# Refining a nanobody against a Dysgonomonas polysaccharide deacetylase

The target is a polysaccharide deacetylase family protein, or possibly one domain of it, from an unclassified Dysgonomonas. The binding site consists mostly of loops that mix hydrophobic and polar side chains.

Target sequence: MFSADSVFEGAPSILKTLDKNKIKASFFLTGNCLRMKEHEPVIKEIIRKGHYVGGHSDKHLLYAPWGNRQQSLVSADSLINDLRQNMAELAKFGIDISKVHYYLPPYEWYNLSNVGLVEAQGQVVINFTSGLRTAADYTTPDMKNYMSSQQLIDQLFTFEKENGLNGGIILIHPGTHPTRTDKLYLRLDEIIKELKKKGYSFDRL

The binder is a 114-residue nanobody, numbered sequentially rather than by an antibody convention.

Starting sequence: QVQLQESGGGLVQAGGSLRLSCAASGSISSDYIGGWYRQAPGKQREFVAISQRYSTDYAGSVKGRFTISRDNAKNTVYLQMNSLEPEDTAVYYCNVLDFREEYWGQGTQVTVSA

Predicted complex (target, then binder):
């Protein structure tokens, strides 16, 4: 799966790699991402090629703080209105929103109350497989928690060796801050080839 | 590295106003999430207000009376508190969320007399 807010520079490269490998994948896009004119050609191409496209909040709202996950930072009305706006932006691209079933919460961080509100709107909350670290490709060299793309790949295959990846969901960001020049999405073909060598197949949601 | 310093607390009569400030020192992104919490004596810390890039939200007990705002050039978060009531008496804590990092201030006392 691929999740994006305002930065989306890797999407053309990802699409080329997915085409080369004959893979359909899943994209979770914010309203911020969808409204940017420079993203319009690549988003239309994602849809035309039959990838899943779902929501990732309209404004990328944080639902809960890091230190107290049970505390909601958004009112029910704010969360519901944000979901509705995200679906409206998807619909502007001609997506049939009655088929948009899966939703990835912003920051992949939420509580049970947040899940209840999303499900009351007719969507199913999805997330990447617990224990995978590829989502840390957002990190930049100046961050305490920085992980290089090689470290992320090594962690992915350590997880695979110890746990397997059957039914696993891998999250990669198709856009990251410019100071991260070590883009994980540029290593996508390598990851796909190694997993295929191990007998895995790939599917969209 | 990031330190938060609250100011603007004090003693005020019921119906009065106060403005709290929270200045962040150190390096934070322009997308940081600023918030306010409060803790009354003998109670748990409770959420008051939050400012995200494109959104604000409030606890029901303060909605319409309190306004959160910020000055990103100064990395400062504000809480304008109007129509103060004795029940608003608490230590007010600034909170900053910057990606996966969470920072807290030391708190500023607000006391609302009847």
């Amino acid at each position: 799966m691929f999740s994006a807010d305002s930065v989306f520079e890797g999407a053309p490269s990802i699409l080329k790699t997915l085409d080369k490998n004959k893979i359909k994948a899943s994209f979770f896009l914010t309203g911020n991402c969808l409204r940017m004119k420079e993203h319009e050609p690549v988003i239309k191409e994602i849809i035309r090629k039959g990838h899943y496209v779902g929501g990732h909040s309209d404004k990328h709202l944080l639902y809960a703080p890091w230190g107290n996950r049970q505390q909601s930072l958004v009112s029910a009305d704010s969360l519901i209105n944000d979901l509705r706006q995200n679906m409206a932006e998807l619909a502007k691209f001609g997506i049939d929103i009655s088929k948009v079933h899966y939703y990835l919460p912003p920051y992949e961080w939420y509580n049970l109350s947040n899940v209840g509100l999303v499900e009351a709107q007719g969507q199913v909350v999805i997330n990447f497989t617990s224990g995978l670290r590829t989502a840390a490709d957002y990190t930049t060299p100046d961050m305490k928690n920085y992980m290089s793309s090689q470290q992320l790949i090594d962690q992915l295959f350590t997880f695979e060796k110890e746990n397997g990846l059957n039914g696993g969901i891998i999250l990669i960001h198709p856009g990251t801050h410019p100071t991260r020049t070590d883009k994980l999405y540029l290593r996508l073909d390598e990851i796909i080839k190694e997993l295929k060598k191990k007998g895995y197949s790939f599917d969209r949601l | 590295q990031v330190q938060l310093q609250e100011s603007g607390g004090g003693l005020v009569q019921a119906g009065g106003s106060l403005r709290l400030s929270c200045a962040a020192s150190g390096s934070i992104s322009s997308d940081y999430i600023g918030g306010w919490y409060r803790q009354a004596p003998g109670k748990q810390r409770e959420f008051v207000a939050i400012s995200q890039r494109y959104s604000t939200d409030y606890a029901g007990s303060v909605k319409g009376r309190f306004t959160i705002s910020r000055d990103n050039a100064k990395n400062t978060v504000y809480l304008q508190m109007n129509s103060l009531e004795p029940e608003d008496t608490a230590v007010y804590y600034c909170n900053v969320l910057d990606f996966r990092e969470e920072y807290w201030g030391q708190g500023t006392q607000v006391t609302v007399s009847a």

All structures and binding outcomes here are computed predictions, not assay measurements. Each candidate carries substitutions in the binder and is compared with the baseline, the best design so far.

## Candidate 1: Asp57→Gln/Glu102→Ile

Asp57, in CDR2, touches target Val74 and hydrogen-bonds to Ser75 and Ser78. Glu102, in CDR3, bonds to the backbone of target Gly67. Predicted binding is greatly weakened relative to the baseline, and no reliable complex emerges. Glutamine is longer than aspartate and isoleucine has no polar side-chain group, so either could disrupt these bonds.

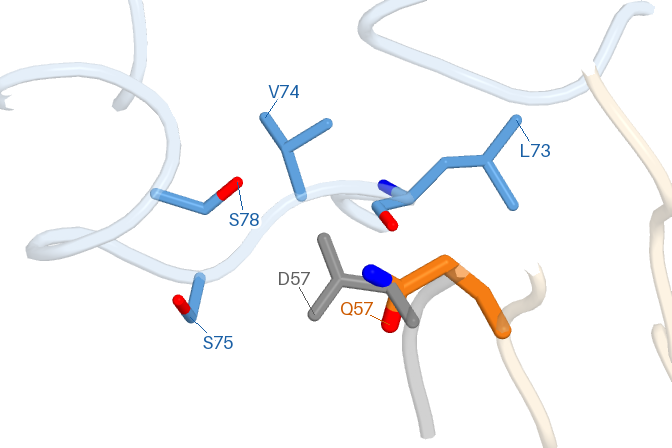
Asp57→Gln near target Val74, Ser75 and Ser78, with the old side chain gray, the new one orange and target residues blue. Throughout, dashed lines are the polar contacts of just the one model drawn; the text goes by what most predictions agree on, which may be fewer bonds.

## Candidate 2: Arg100→Ser/Glu102→Gln

Arg100, in CDR3, lies against target Trp66 and bonds to the backbone of Tyr107, while binder Glu102 bonds to target Gly67. Relative to the baseline, this variant is predicted to bind far worse, with no dependable placement. Serine's short reach is a plausible cause, but the substitutions cannot be separated.

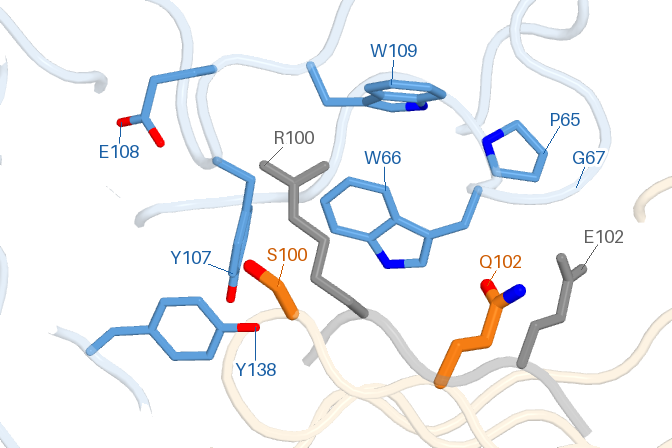
Arg100→Ser/Glu102→Gln near target Trp66, Gly67 and Tyr107.

## Candidate 3: Ile50→Ser/Asp57→Leu/Leu97→Trp

Ile50 in CDR2 touches target Leu73, binder Asp57 bonds to the target serines, and Leu97 in CDR3 meets target Pro65 and Trp66. The variant is expected to bind much less strongly, and its position is uncertain. Lost hydrophobic surface, lost hydrogen bonds and added bulk could each contribute.

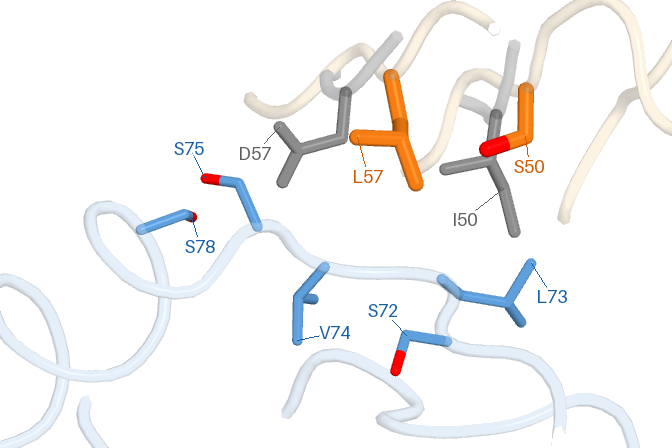
Ile50→Ser/Asp57→Leu near target Leu73, Val74, Ser75 and Ser78.

## Candidate 4: Asp57→Asn

This substitution keeps the shape of the group bonded to target Ser75 and Ser78 but removes its charge. It is predicted to impair binding severely, leaving no credible complex. An amide accepts hydrogen bonds less well than a carboxylate, which suggests that this baseline leans heavily on those bonds.

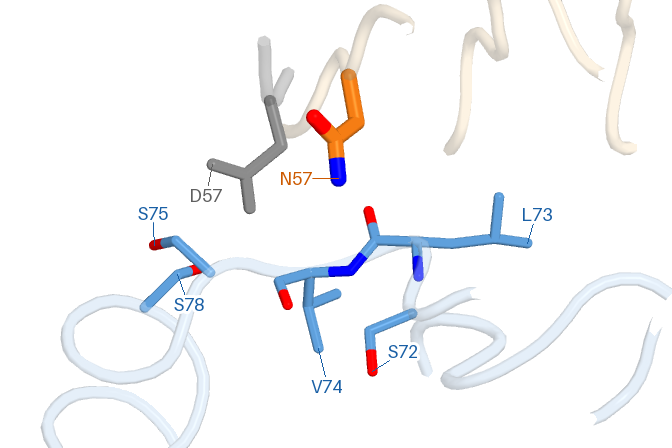
Asp57→Asn near target Leu73, Ser75 and Ser78.

## Candidate 5: Tyr54→Pro

Tyr54, in CDR2, rests against target Lys59. With proline, modelled binding is sharply weakened relative to the baseline, and the nanobody finds no definite position. Proline restricts the backbone, so a distorted loop may matter more than the missing ring.

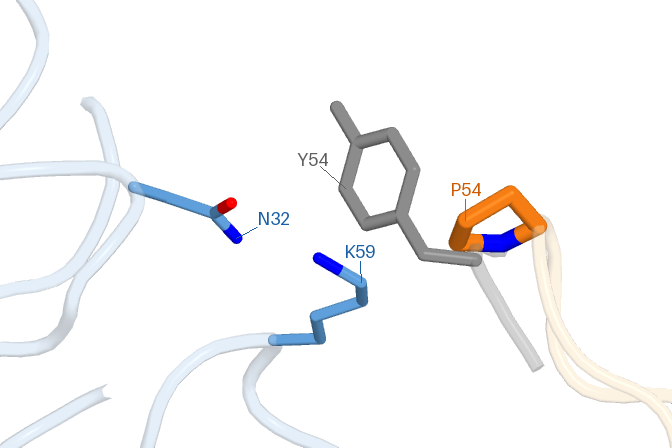
Tyr54→Pro near target Asn32 and Lys59.

## Candidate 6: Glu101→Val

Glu101, in CDR3, only grazes target Trp66. Relative to the baseline, the valine variant is predicted to bind far worse and cannot be placed reliably. So faint a contact does not explain this, although a branched, nonpolar residue may suit the loop poorly.

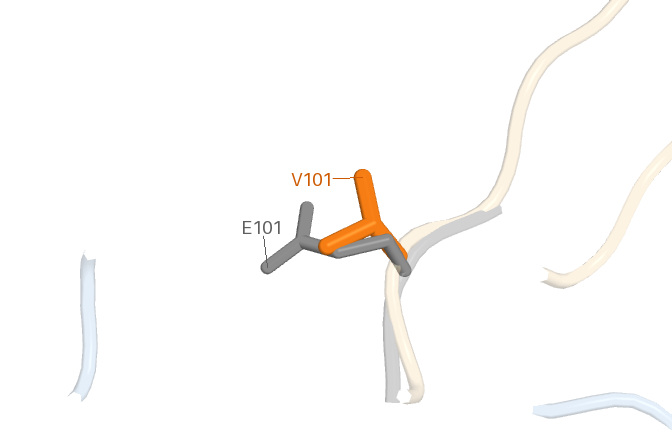
Glu101→Val laid onto the baseline's pose, with no target residue close enough to draw.

## Candidate 7: Asp31→Thr

Asp31, in CDR1, has no consistent contact with the target. The Asp31→Thr variant is predicted to bind more strongly and becomes the baseline. Threonine makes no lasting contact either, so any benefit is presumably indirect, perhaps through loop shape or the removal of a negative charge.

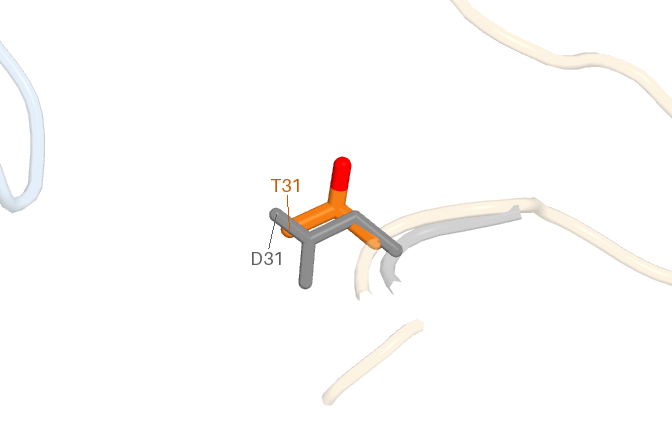
Asp31→Thr, with no target residue close enough to draw.

## Candidate 8: Ile33→Val/Phe99→Leu/Arg100→Ser

Ile33 in CDR1 touches target Leu62. Phe99 in CDR3 meets target Tyr138 and Met143, and its backbone bonds to Trp66. Binder Arg100 now touches target Tyr138 as well as Trp66 and Tyr107. The combination is predicted to impair binding greatly, giving no trustworthy complex. Every replacement is smaller, which may leave the interface underfilled.

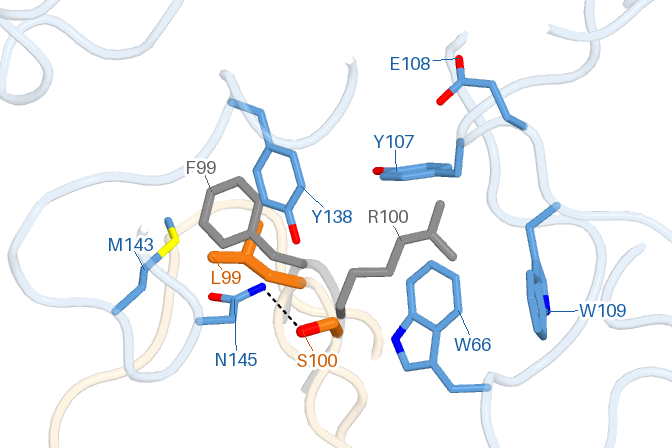
Phe99→Leu/Arg100→Ser near target Trp66, Tyr107, Tyr138 and Met143.

## Candidate 9: Ile33→Val/Gln52→Trp/Leu97→Phe

All three binder residues touch target Leu62. Gln52, in CDR2, also bonds to its backbone and contacts target Leu61. Computed binding is far weaker than the baseline's, and the arrangement is unresolved. Tryptophan might crowd the target leucines and lose the bond, though its effect is not isolated.

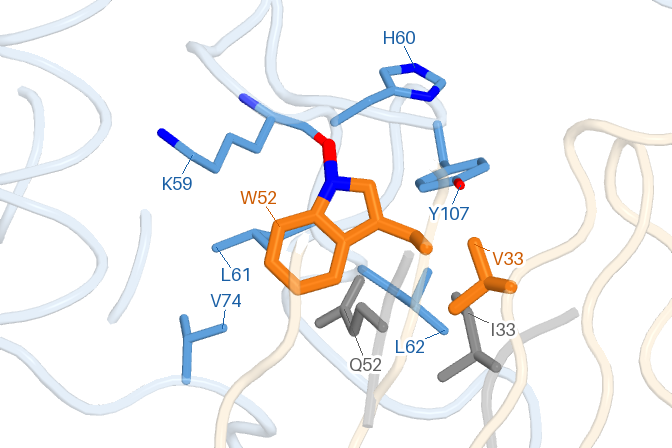
Ile33→Val/Gln52→Trp near target Leu61 and Leu62.

## Candidate 10: Phe99→Arg

Phe99 sits against target Tyr138 and Met143, with its backbone bonded to Trp66. Relative to the baseline, Phe99→Arg is predicted to bind worse. Arginine forms a salt bridge with target Asp142 and still touches Met143, but the Tyr138 contact and Trp66 bond disappear. Binder Tyr54 also loses a contact with target Asn32. In this setting, the salt bridge apparently does not repay those losses.

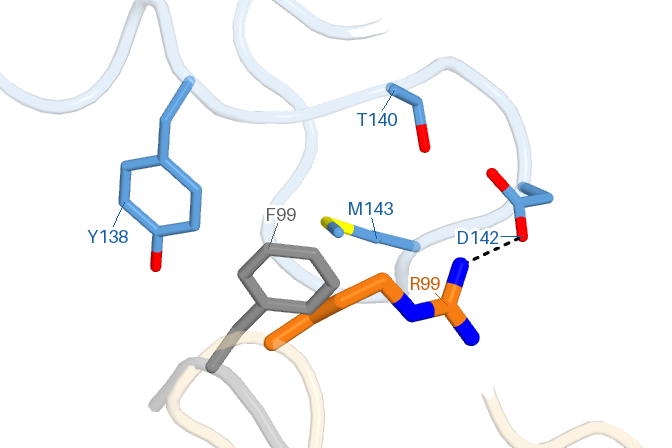
Phe99→Arg near target Tyr138, Thr140, Asp142 and Met143.

## Candidate 11: Ser55→Arg/Leu97→Phe/Arg100→Asn

Ser55, in CDR2, brushes target Leu61. Binder Leu97 touches target Leu62, Pro65 and Trp66, and binder Arg100 reaches target Trp66, Tyr107 and Tyr138. The variant is expected to bind much less strongly, with no settled placement. Every candidate that shortens Arg100 has fared badly, although always with other substitutions present.

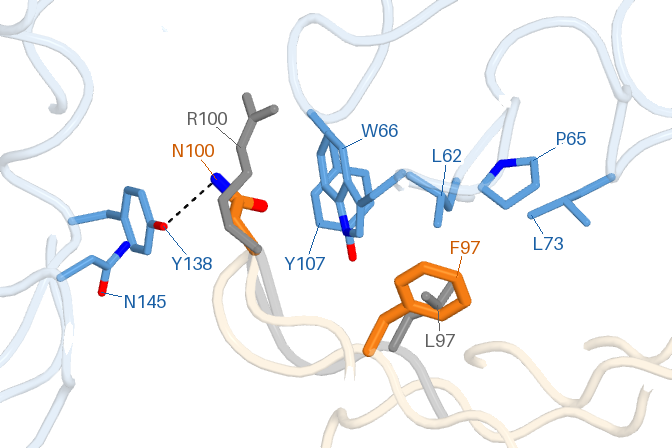
Leu97→Phe/Arg100→Asn near target Leu62, Trp66, Tyr107 and Tyr138.

## Candidate 12: Asp57→Asn

This substitution returns on the Thr31 baseline, where Asp57 still bonds to target Ser75 and Ser78. It is again predicted to impair binding severely, without a reliable complex. Thr31 does not appear to relieve the dependence on those bonds.

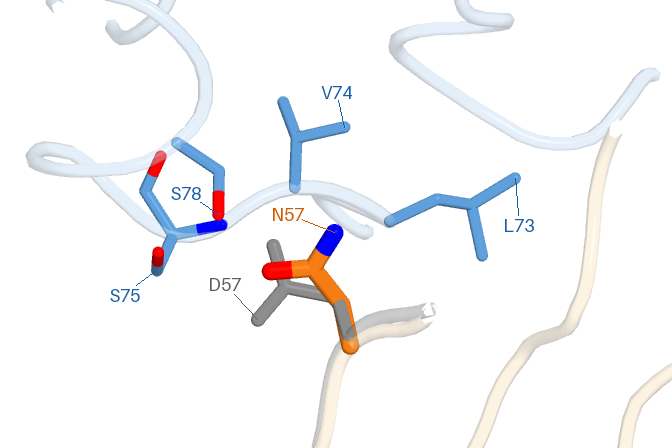
Asp57→Asn laid onto the baseline's pose, near target Val74, Ser75 and Ser78.

## Candidate 13: Ser55→Val/Phe99→Arg

Ser55 makes only glancing contact with target Leu61, while binder Phe99 engages target Trp66, Tyr138 and Met143. Predicted binding is improved relative to the baseline, and both substitutions are carried forward.

Val55 settles against target Leu61. Binder Arg99 forms a salt bridge with target Asp142, bonds to Thr140 and touches Met143 and His177. Elsewhere, binder Arg53 gains contact with target Lys59, and binder Arg100 lies against target Tyr107 and takes over the backbone bond to Trp66. Binder Tyr54 leaves target Asn32 and Lys59, and binder Leu97 leaves target Pro65.

This candidate differs from candidate 10 only by Val55, so valine makes the difference when Arg99 is present. Its hydrophobic contact may favor a pose that seats the arginine better. Valine alone is untested.

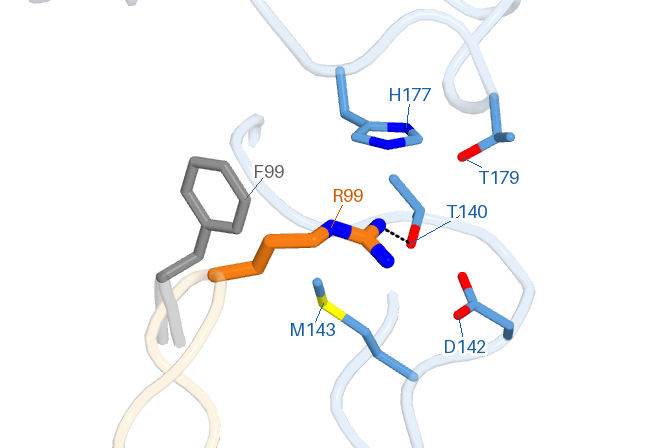
Phe99→Arg near target Thr140, Asp142, Met143 and His177, with the old binder laid onto the new pose.

## Candidate 14: Ile50→Glu

Ile50 lies against target Leu73. Relative to the baseline, Ile50→Glu is predicted to bind far worse, and no convincing complex forms. Burying a carboxylate against leucine is likely to be costly, consistent with the poor result for the candidate carrying polar Ser50.

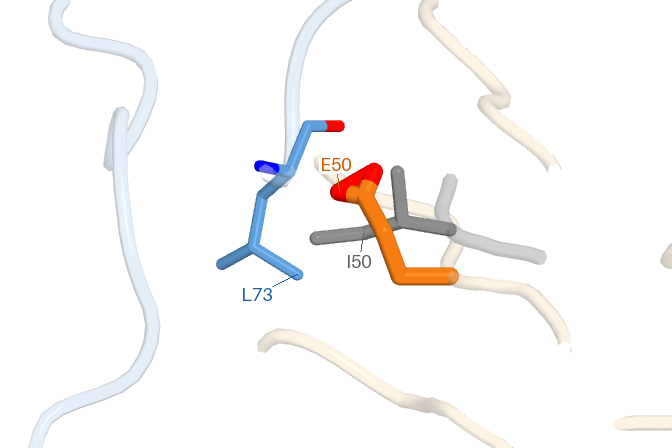
Ile50→Glu beside target Leu73.

## Candidate 15: Tyr54→Gly/Asp57→Asn/Glu101→Gln

Tyr54 now has no persistent target contact. Binder Asp57 retains its contacts with target Val74, Ser75 and Ser78, and binder Glu101 touches target Met143. The variant is expected to bind more strongly and becomes the baseline.

Gly54 also stays clear of the target. Binder Asn57 leaves the serines to touch target Leu73 and bond to its backbone. Binder Gln101 keeps target Met143 and adds a bond to Asn145, while binder Arg100 regains its bond to the backbone of target Tyr107.

Unlike carboxylates, amides can donate hydrogen bonds, which may explain the new partners. Asn57 was strongly disfavored twice before, so its effect seems to depend on the surrounding sequence. No single substitution can take the credit.

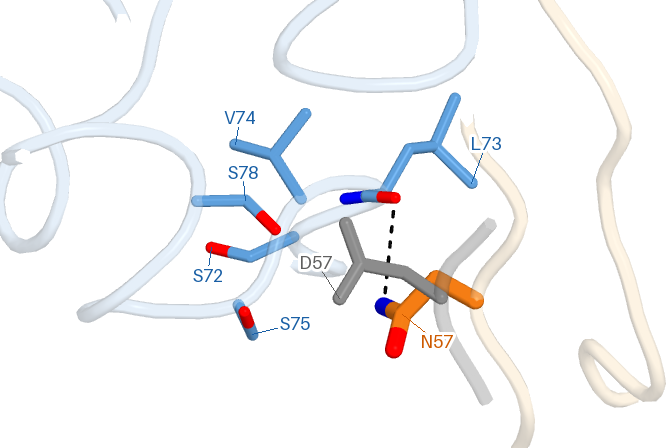
Asp57→Asn near target Leu73, Val74, Ser75 and Ser78.

## Candidate 16: Leu97→Phe

Leu97 now touches only target Trp66. Leu97→Phe leaves predicted binding about the same, so the baseline keeps leucine. The ring reaches target Leu62 and Tyr107 as well as Trp66, but these extra contacts bring no evident gain. Its tolerance here hints that the accompanying substitutions hurt candidates 9 and 11, although the baseline has since changed.

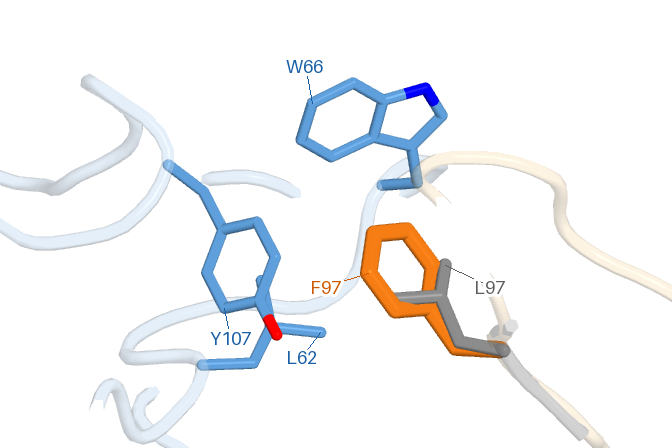
Leu97→Phe near target Leu62, Trp66 and Tyr107.

## The final design

The best design is candidate 15, which carries Asp31→Thr/Tyr54→Gly/Ser55→Val/Asp57→Asn/Phe99→Arg/Glu101→Gln. It is predicted to bind far better than the starting nanobody, and its interface is modelled with confidence.

Final sequence: QVQLQESGGGLVQAGGSLRLSCAASGSISSTYIGGWYRQAPGKQREFVAISQRGVTNYAGSVKGRFTISRDNAKNTVYLQMNSLEPEDTAVYYCNVLDRRQEYWGQGTQVTVSA

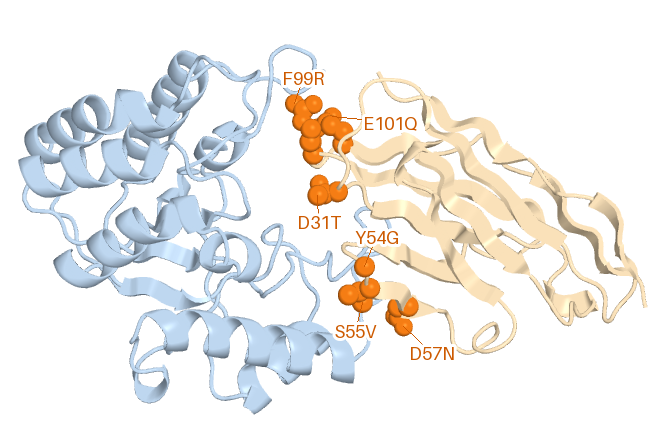
The whole final complex, with the target pale blue, the binder pale orange and side chains that differ from the start as orange spheres.

## What the predictions favor

The predictions favor hydrophobic cover for the target's exposed loops: binder Ile33 on target Leu62, Val55 on Leu61, Phe47 and Ile50 on Leu73, and leucine or phenylalanine at 97 on Trp66. Binder Gln52 adds a bond to the backbone of target Leu62.

Long, positive side chains suit the acidic residues nearby. In the final model, binder Arg53 pairs with target Asp5, Arg99 with Asp142, and Arg100 with Glu108 while also contacting Tyr107 and Tyr138. Arg99 is favored only alongside Val55. Binder positions 57 and 101 suit polar groups, with Asn57 and Gln101 supported only together with Gly54, and Asp57 preferred in earlier baselines. Away from the interface, Thr31 is favored over aspartate.

The predictions argue against a negative charge at binder position 50, proline at 54 and valine at 101, and less directly against shortening Arg100. Because the same substitution can fare differently as the binder changes, each preference applies most safely in the setting where it appears.